Student: How can a small protein grip a surface where clusters of arginine and lysine lie close to patches of glutamate and aspartate? That is the problem at this site on diphosphoinositol polyphosphate phosphohydrolase 2.

The target is: MMKFKPNQTRTYDREGFKKRAACLCFRSEQEDEVLLVSSSRYPDQWIVPGGGMEPEEEPGGAAVREVYEEAGVKGKLGRLLGIFENQDRKHRTYVYVLTVTEILEDWEDSVNIGRKREWFKVEDAIKVLQCHKPVHAEYLEKLKLGCSPANGNSTVPSLPDNNALFVTAAQTSGLPSSVR

The starting design, a 94-residue minibinder, is: GEEEEFREKIKEIIEDLSSQGLRFLLFILREGVKSAREVLEEYGKLSEISRKKGFRVIRPSDIEKIVVLFYKRKYVSFEELKEWVEEALDEVEQ

Structure prediction before any mutation:
């Protein structure tokens, strides 16, 4: 059950899901190597960088902010891949593609919590994410099956036409993204 | 009862923190910070680093909430608090 309180720094949609944003941070526009970061709780596990959207923040701005803070990168923000649900955790994540143009030697999470980062070939990233972060693995699987246009149109021809921006990652039916 | 109400208030404060606030709280708990005074000392050090490195300074509202946690954790041990913060961050990172 969702609670809303004045002055919260987390945001929720009208169905009570926590709002998050993340980026698939690619080494190049070829989108064949992606940057992952270590989990803050389990440092030997990998995650896609992302986090909670703050009040009045646009999803793309939140995605850029989170990868700067967690992974120490800047880049060209590209298309919205989709909005992915984690049903067990009750959150929805706007996932963008980002092409990295700058890598900072010291960044906030490395200084504060010892967060690590590493480049993976996309197929390897899927493997290392599968066991503990299957929803994050589905971001990358959606990429390989083609993507929703970042135009906000729910009737994308290559996808089912209901909530085309949502992907139920934990219950993949084999249909790409936002197919419904 | 009183204990359950205090514990719920602490969980609500943790739920109100931004991702940045949660990461700072985890950092200071791992450093062994045990008092509101020490929270403010660590915040001062981090603010100095943030200015030098160009990081976003942690919001005062997150710091105020964290200070409140250290004043009002009557029924929650530091080990439990750290576990709850780790769970909250794990939740955000899913």
């Amino acid at each position: 059950m969702m609670k809303f309180k004045p002055n919260q720094t987390r945001t929720y949609d009208r169905e009570g899901f926590k709002k998050r944003a993340a980026c698939l941070c690619f080494r190049s526009e070829q989108e064949d190597e992606v940057l992952l970061v270590s989990s803050s709780r389990y440092p030997d596990q990998w995650i896609v960088p992302g986090g909670g959207m703050e009040p009045e923040e646009e999803p793309g701005g939140a995605a850029v902010r989170e990868v700067y803070e967690e992974a120490g990168v800047k880049g060209k923000l590209g298309r919205l891949l989709g909005i992915f649900e984690n049903q067990d955790r009750k959150h929805r994540t706007y996932v963008y593609v980002l092409t990295v143009t700058e890598i900072l030697e010291d960044w906030e999470d490395s200084v504060n919590i010892g967060r690590k980062r590493e480049w993976f070939k996309v197929e390897d990233a899927i493997k290392v994410l599968q066991c503990h972060k299957p929803v994050h693995a589905e971001y990358l699987e959606k990429l390989k099956l083609g993507c929703s246009p970042a135009n906000g149109n729910s009737t994308v021809p290559s996808l089912p036409d209901n909530n085309a921006l949502f992907v139920t990652a934990a219950q993949t039916s084999g249909l790409p993204s936002s197919v419904r | 009862g009183e204990e359950e109400e205090f514990r719920e208030k602490i969980k609500e404060i943790i739920e109100d923190l931004s991702s940045q606030g949660l990461r700072f709280l985890l950092f200071i708990l791992r450093e062994g910070v045990k008092s509101a005074r020490e929270v403010l000392e660590e915040y001062g050090k981090l603010s100095e680093i943030s200015r030098k490195k160009g990081f976003r300074v942690i919001r005062p509202s997150d710091i105020e909430k964290i200070v409140v946690l250290f004043y009002k954790r009557k029924y929650v041990s530091f080990e439990e608090l750290k576990e709850w913060v780790e769970e909250a961050l794990d939740e955000v990172e899913q």

Tutor: Charged groups give up water on entering an interface, so they need well-placed partners in return. Each candidate makes one or more changes to the binder, starting from the best design so far. All the structures and outcomes are computed predictions, not measurements.

Student: If Phe55→Tyr goes into the binder, is the complex more or less stable?

Tutor: About equally stable, by prediction. This loop phenylalanine rests against the target's Asp106, Trp107, Glu108 and Val111. Tyrosine hydrogen-bonds to the Asp106 backbone and reaches target Tyr68, but leaves Val111. The trade seems even, and Phe55 stays.

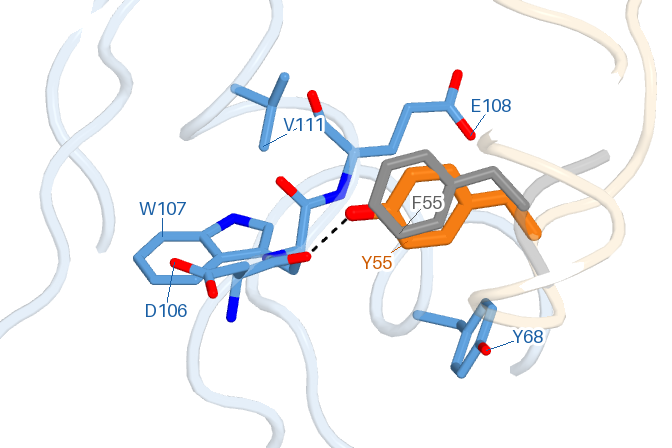
Phe55→Tyr, with the old side chain gray, the new one orange, and target residues including Tyr68, Asp106 and Trp107 blue. Throughout, dashed lines are the polar contacts of just the one model drawn; a bond that most other predictions lack is treated as absent in the text.

Student: Where does Arg56→Lys with Gln94→Asp stand relative to the best design so far?

Tutor: Far behind in predicted binding. The binder's loop residue Arg56 forms salt bridges with target Glu54 and Glu69, while its terminal Gln94 lies against target Arg89 and Lys133. The candidate has no reliable placement, so I cannot apportion the loss. Neither change is kept.

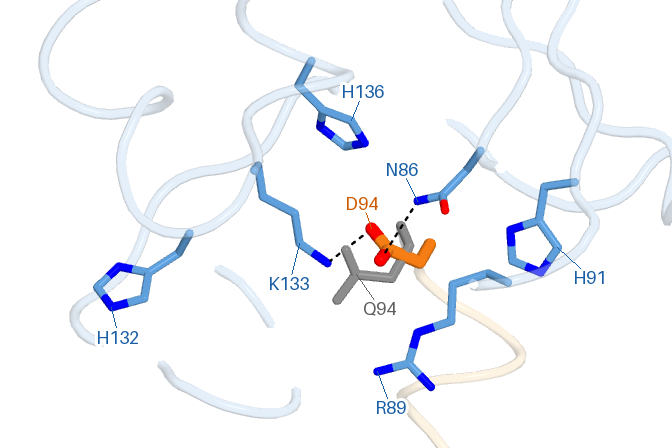
Gln94→Asp, shown with target Arg89, Lys133 and His136.

Student: What happens to binding with Asp90→Tyr and Glu93→Arg?

Tutor: It is predicted to get much weaker. Both sit in the binder's fifth helix. Glu93 hydrogen-bonds to target Ser40 and pairs with target Arg115; arginine loses these links, making only a backbone hydrogen bond to target Lys18. Tyr90 retains contact with target Arg41 and adds Arg89, but the whole binder shifts. Charge reversal is a plausible cause, though it is not isolated here.

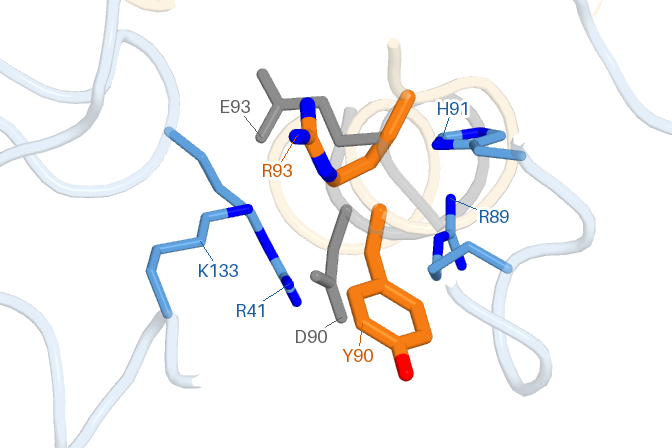
Glu93→Arg and Asp90→Tyr near target Arg41, Arg89, His91 and Lys133, with the old binder laid onto the new pose.

Student: Say we put in Glu93→Phe alone. Gain, loss, or no real change in binding?

Tutor: A large predicted loss, with no dependable bound arrangement. Phenylalanine could in principle replace glutamate's packing against target Ile47, but its ring cannot reproduce the bonds to target Ser40 and Arg115. That suggests the polar links matter, and Glu93 stays.

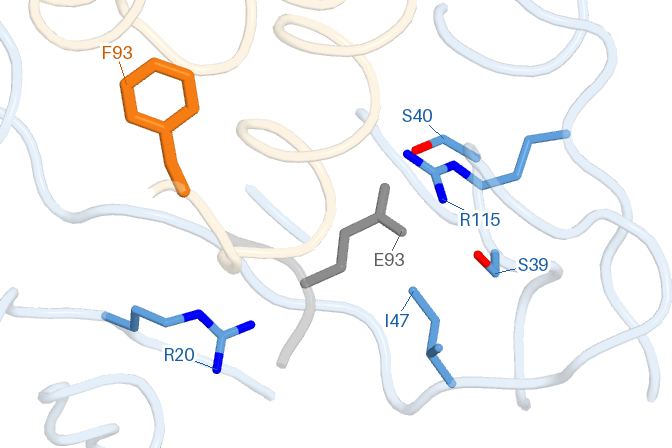
Glu93→Phe laid onto the earlier design's pose, among target Ser40, Ile47 and Arg115.

Student: What does Arg56→Lys with Glu87→Gln do to affinity?

Tutor: It sharply reduces predicted affinity and leaves the binder's position uncertain. Binder Glu87, in helix five, only grazes target Arg41. Suspicion falls on Lys56, shared with an earlier losing pair: it may not span target Glu54 and Glu69 as arginine's broad guanidinium group does. Still, neither candidate isolates it.

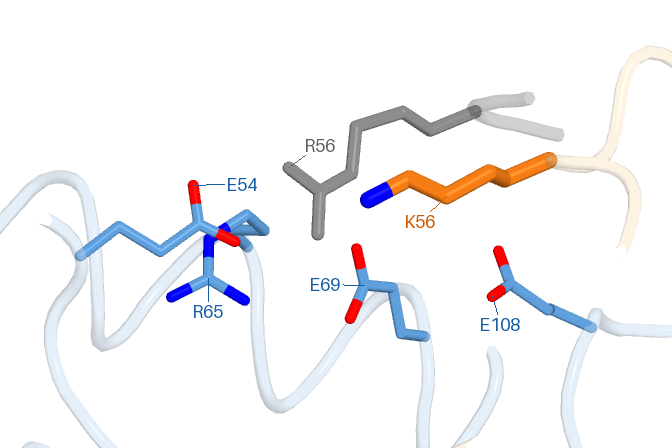
Arg56→Lys, shown with target Glu54, Arg65 and Glu69.

Student: If Glu87→Trp is the only difference, does binding remain the same?

Tutor: No, it is expected to decrease. Both side chains make only marginal contact with target Arg41, so the contacts do not explain the drop. Losing a negative charge near that arginine might contribute. Glu87 is retained.

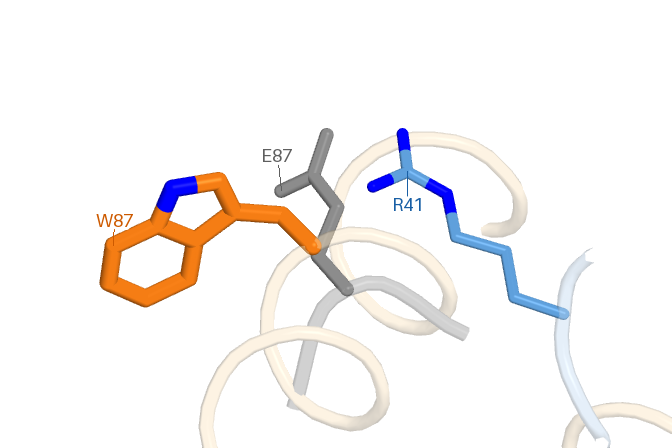
Glu87→Trp beside target Arg41.

Student: With Glu91→Gln, is the complex more or less stable?

Tutor: Less stable, as modelled. In helix five, Glu91 lies against target Arg89 and forms a salt bridge with it. Glutamine keeps the backbone hydrogen bond to target His91 but loses Arg89, and binder Leu17 loses its bond to target Arg10. Since the two side chains are similar in size, charge is the likely difference.

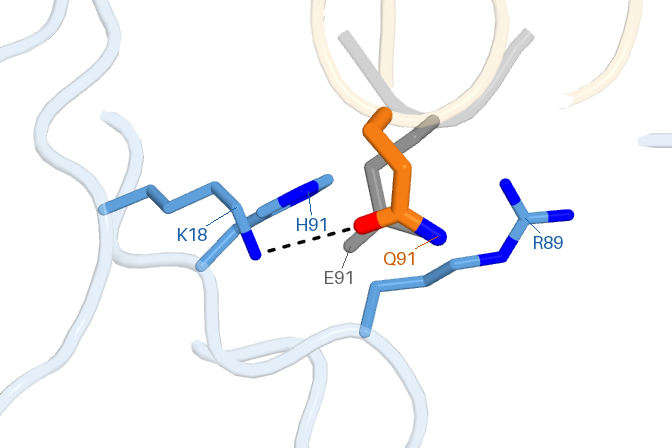
Glu91→Gln, shown with target Lys18, Arg89 and His91.

Student: Where does a candidate with Phe27→Trp and Arg56→Val stand?

Tutor: Far behind the best design so far, the prediction says. Phe27, in the binder's second helix, touches target Asn112. Valine at 56 has no charge to offer target Glu54 and Glu69, but the larger ring at 27 could also interfere. Without a trustworthy structure, both explanations remain open.

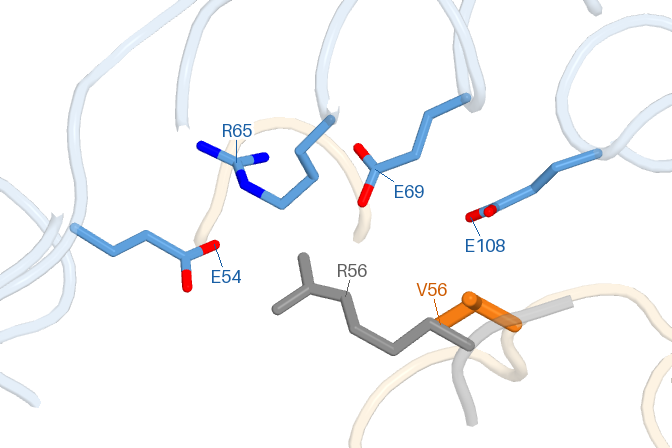
Arg56→Val, shown with target Glu54, Arg65 and Glu69.

Student: What happens if we go with Arg56→Lys and Glu93→Asp?

Tutor: Predicted binding gets far weaker, and no clear docking emerges. Both charges are preserved, so geometry seems to matter at one position or both. Aspartate may fall short of target Ser40 and Arg115, and lysine may fit the target's glutamates poorly.

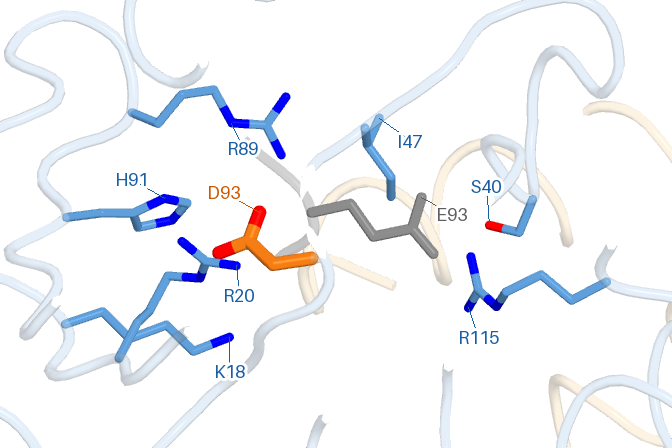
Glu93→Asp, shown with target Ser40, Ile47 and Arg115.

Student: Say we combine Glu8→Gln and Gln94→Ile. Gain, loss, or no real change?

Tutor: A large loss in computed binding. Position 8, in the binder's first helix, has no lasting target contact either way. Ile94 still touches target Lys133, but leaves Arg89, and its backbone bonds to target Arg20 and His91 instead of His136. The rearranged tail is the likelier cause, though Gln8 cannot be excluded.

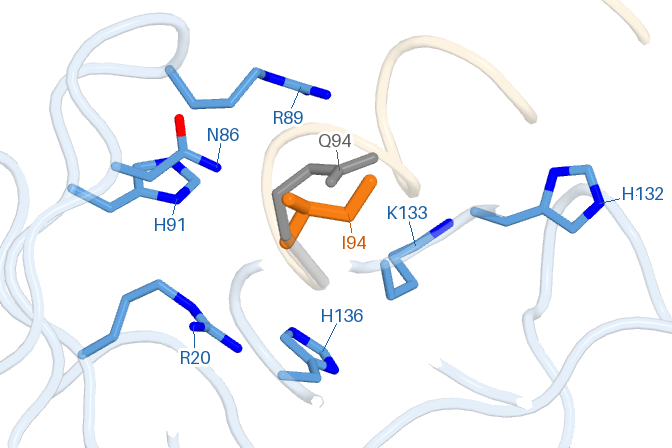
Gln94→Ile among target Arg20, Arg89, His91, Lys133 and His136.

Student: What do Leu46→Ser and Lys53→Tyr do to affinity?

Tutor: They leave predicted affinity about where it is. Both are in helix three. Serine loses leucine's faint contact with target Asn112, and tyrosine exchanges a salt bridge to target Asp106 for glancing contacts with it and target Tyr68. That bridge appears dispensable, but the pair is not adopted.

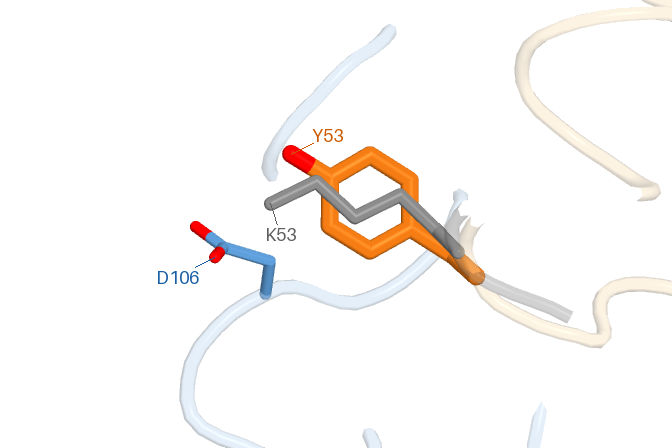
Lys53→Tyr beside target Asp106.

Student: If Arg23→Trp and Glu91→Lys are the only differences, does binding remain the same?

Tutor: No, it falls steeply in the prediction, with no settled placement. From helix two, binder Arg23 pairs with the target's acidic cluster of Glu66, Glu69, Glu70, Glu108 and Asp109. Tryptophan removes that positive charge, while Lys91 would put one beside target Arg89. Either could be costly.

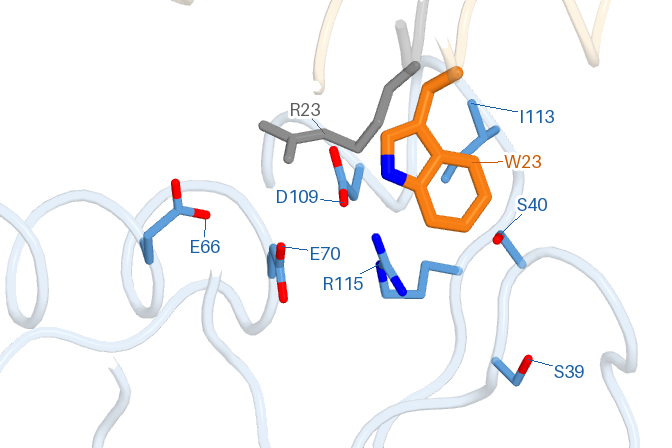
Arg23→Trp, shown with target Glu66, Glu70 and Asp109.

Student: Is the complex more or less stable with Asp90→Asn and Gln94→Ser?

Tutor: Much less stable, by prediction. Binder Asp90 leans on target Arg41, and binder Gln94 on target Arg89 and Lys133. Removing a charge and shortening a side chain may loosen this end, but the new structure is too uncertain to tell.

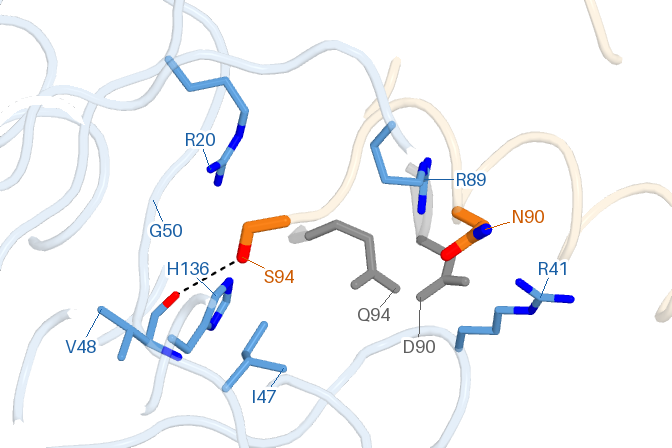
Gln94→Ser and Asp90→Asn, shown with target Arg41, Arg89 and His136.

Student: Where does Arg23→His alone stand?

Tutor: Behind in modelled binding, so the starting design is still the best so far. Histidine hydrogen-bonds to target Ser40 and touches Ile113, and binder Asp90 gains a salt bridge to target Arg41. These apparently cannot replace arginine's bridges to the acidic cluster, which a shorter, mostly neutral side chain gives up.

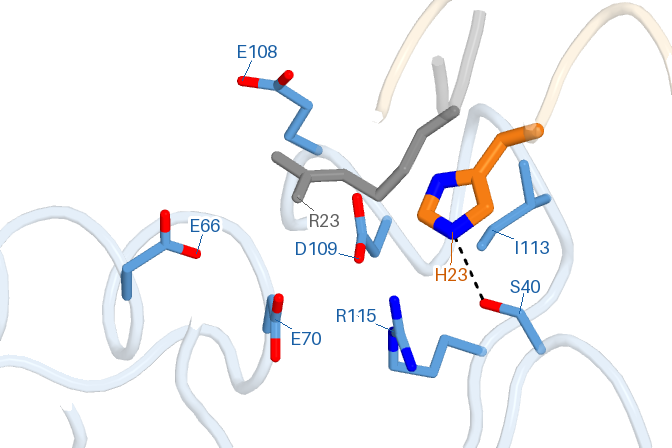
Arg23→His among target Ser40, Glu66, Glu70, Asp109 and Ile113.

Student: What happens to binding with Val92→Asp?

Tutor: It is predicted to improve. In helix five, valine sits against target Gly51. Aspartate keeps the backbone hydrogen bond to target Arg20 and adds salt bridges to target Arg10 and Lys18, probably satisfying charges that valine cannot. Nearby, binder Glu91 and Gln94 gain contacts with target His91, while Gln94 leaves target Lys133. This becomes the best design so far.

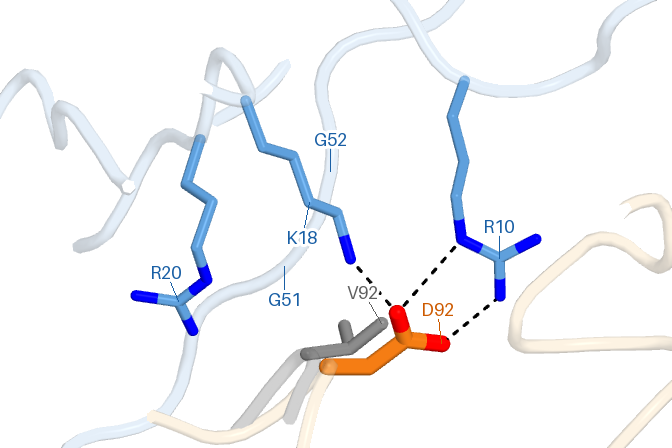
Val92→Asp among target Arg10, Lys18, Arg20 and Gly51.

Student: Say we add Lys9→Glu and Leu22→Gln to that. Gain, loss, or no real change?

Tutor: A gain in predicted binding, and both are carried forward. In helix one, Glu9 touches target Met1, where lysine has no steady partner. Position 22, in helix two, only brushes target Arg10 before and after. Binder Arg30 gains a hydrogen bond to the target's Ile113 backbone, and binder Gln94 trades contact with target His91 for a backbone bond to Asn86. These scattered differences offer no clear explanation.

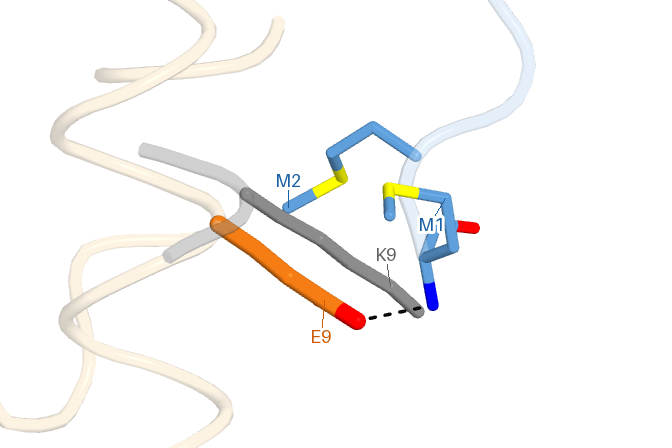
Lys9→Glu beside target Met1 and Met2.

Student: What do Phe27→Ala and Phe55→Trp do to affinity?

Tutor: They raise the computed affinity, and both are kept. Alanine still touches target Asn112. Tryptophan retains the packing against target Trp107, Glu108 and Val111 while extending to Tyr68. Binder Arg23 also switches a salt bridge from target Glu70 to Glu69. The larger ring may help by covering Tyr68 and Val111 together, which tyrosine does not, but Ala27 may contribute too.

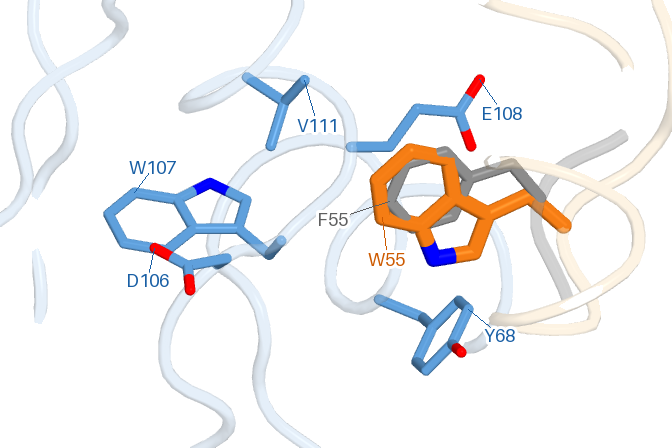
Phe55→Trp among target Tyr68, Trp107, Glu108 and Val111.

Student: If Asp16→Glu and Arg59→Met are the only differences from that design, does binding remain the same?

Tutor: Yes, roughly, according to the prediction. In helix one, Asp16 skims target Lys5 and Arg10, whereas glutamate meets target Pro6 and hydrogen-bonds to the Asn7 backbone. At loop position 59, methionine loses arginine's bond to that same backbone and most of its contact with target Thr9. Binder Ala27 and Trp55 also lose target Asn112 and Tyr68, respectively. Gains and losses may cancel, and neither change is kept.

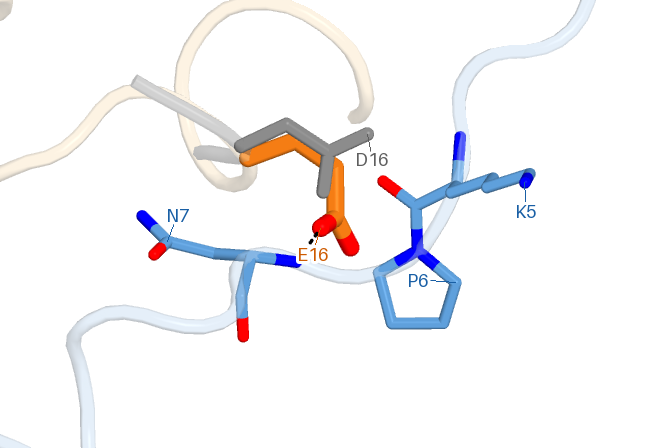
Asp16→Glu beside target Lys5, Pro6 and Asn7.

Student: Which design is best overall?

Tutor: The one carrying Val92→Asp, Lys9→Glu, Leu22→Gln, Phe27→Ala and Phe55→Trp. Its predicted binding is far better than the starting design's, and its interface is modelled with confidence.

Its sequence is: GEEEEFREEIKEIIEDLSSQGQRFLLAILREGVKSAREVLEEYGKLSEISRKKGWRVIRPSDIEKIVVLFYKRKYVSFEELKEWVEEALDEDEQ

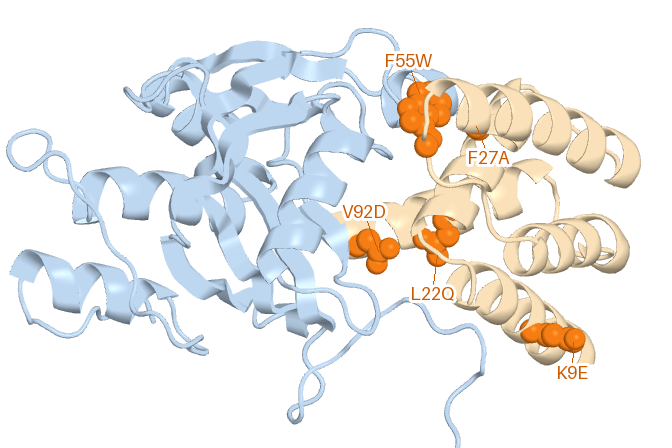
The whole final complex, with the target pale blue, the binder pale orange, and side chains that differ from the start as orange spheres.

Student: So what does this target want from a binder?

Tutor: The predictions favor an acidic end to helix five. Binder Glu91 pairs with target Arg89, Asp92 with target Arg10 and Lys18, and Glu93 with target Arg115 and Ser40. Single changes support each of these, as well as keeping Glu87 near target Arg41.

Facing the target's acidic patches, they favor arginine at binder position 23 and probably at 56, although every change at 56 comes with a second one. Paired changes likewise point, tentatively, to glutamine at 94 and a broad aromatic ring at 55 against target Tyr68, Trp107 and Val111. Binder positions 27, 46 and 53 look more tolerant.

The predictions argue against neutralizing or reversing the central charges, and against assuming that lysine can stand in for arginine, or aspartate for glutamate. This site appears to need each charge presented with a suitable reach and shape.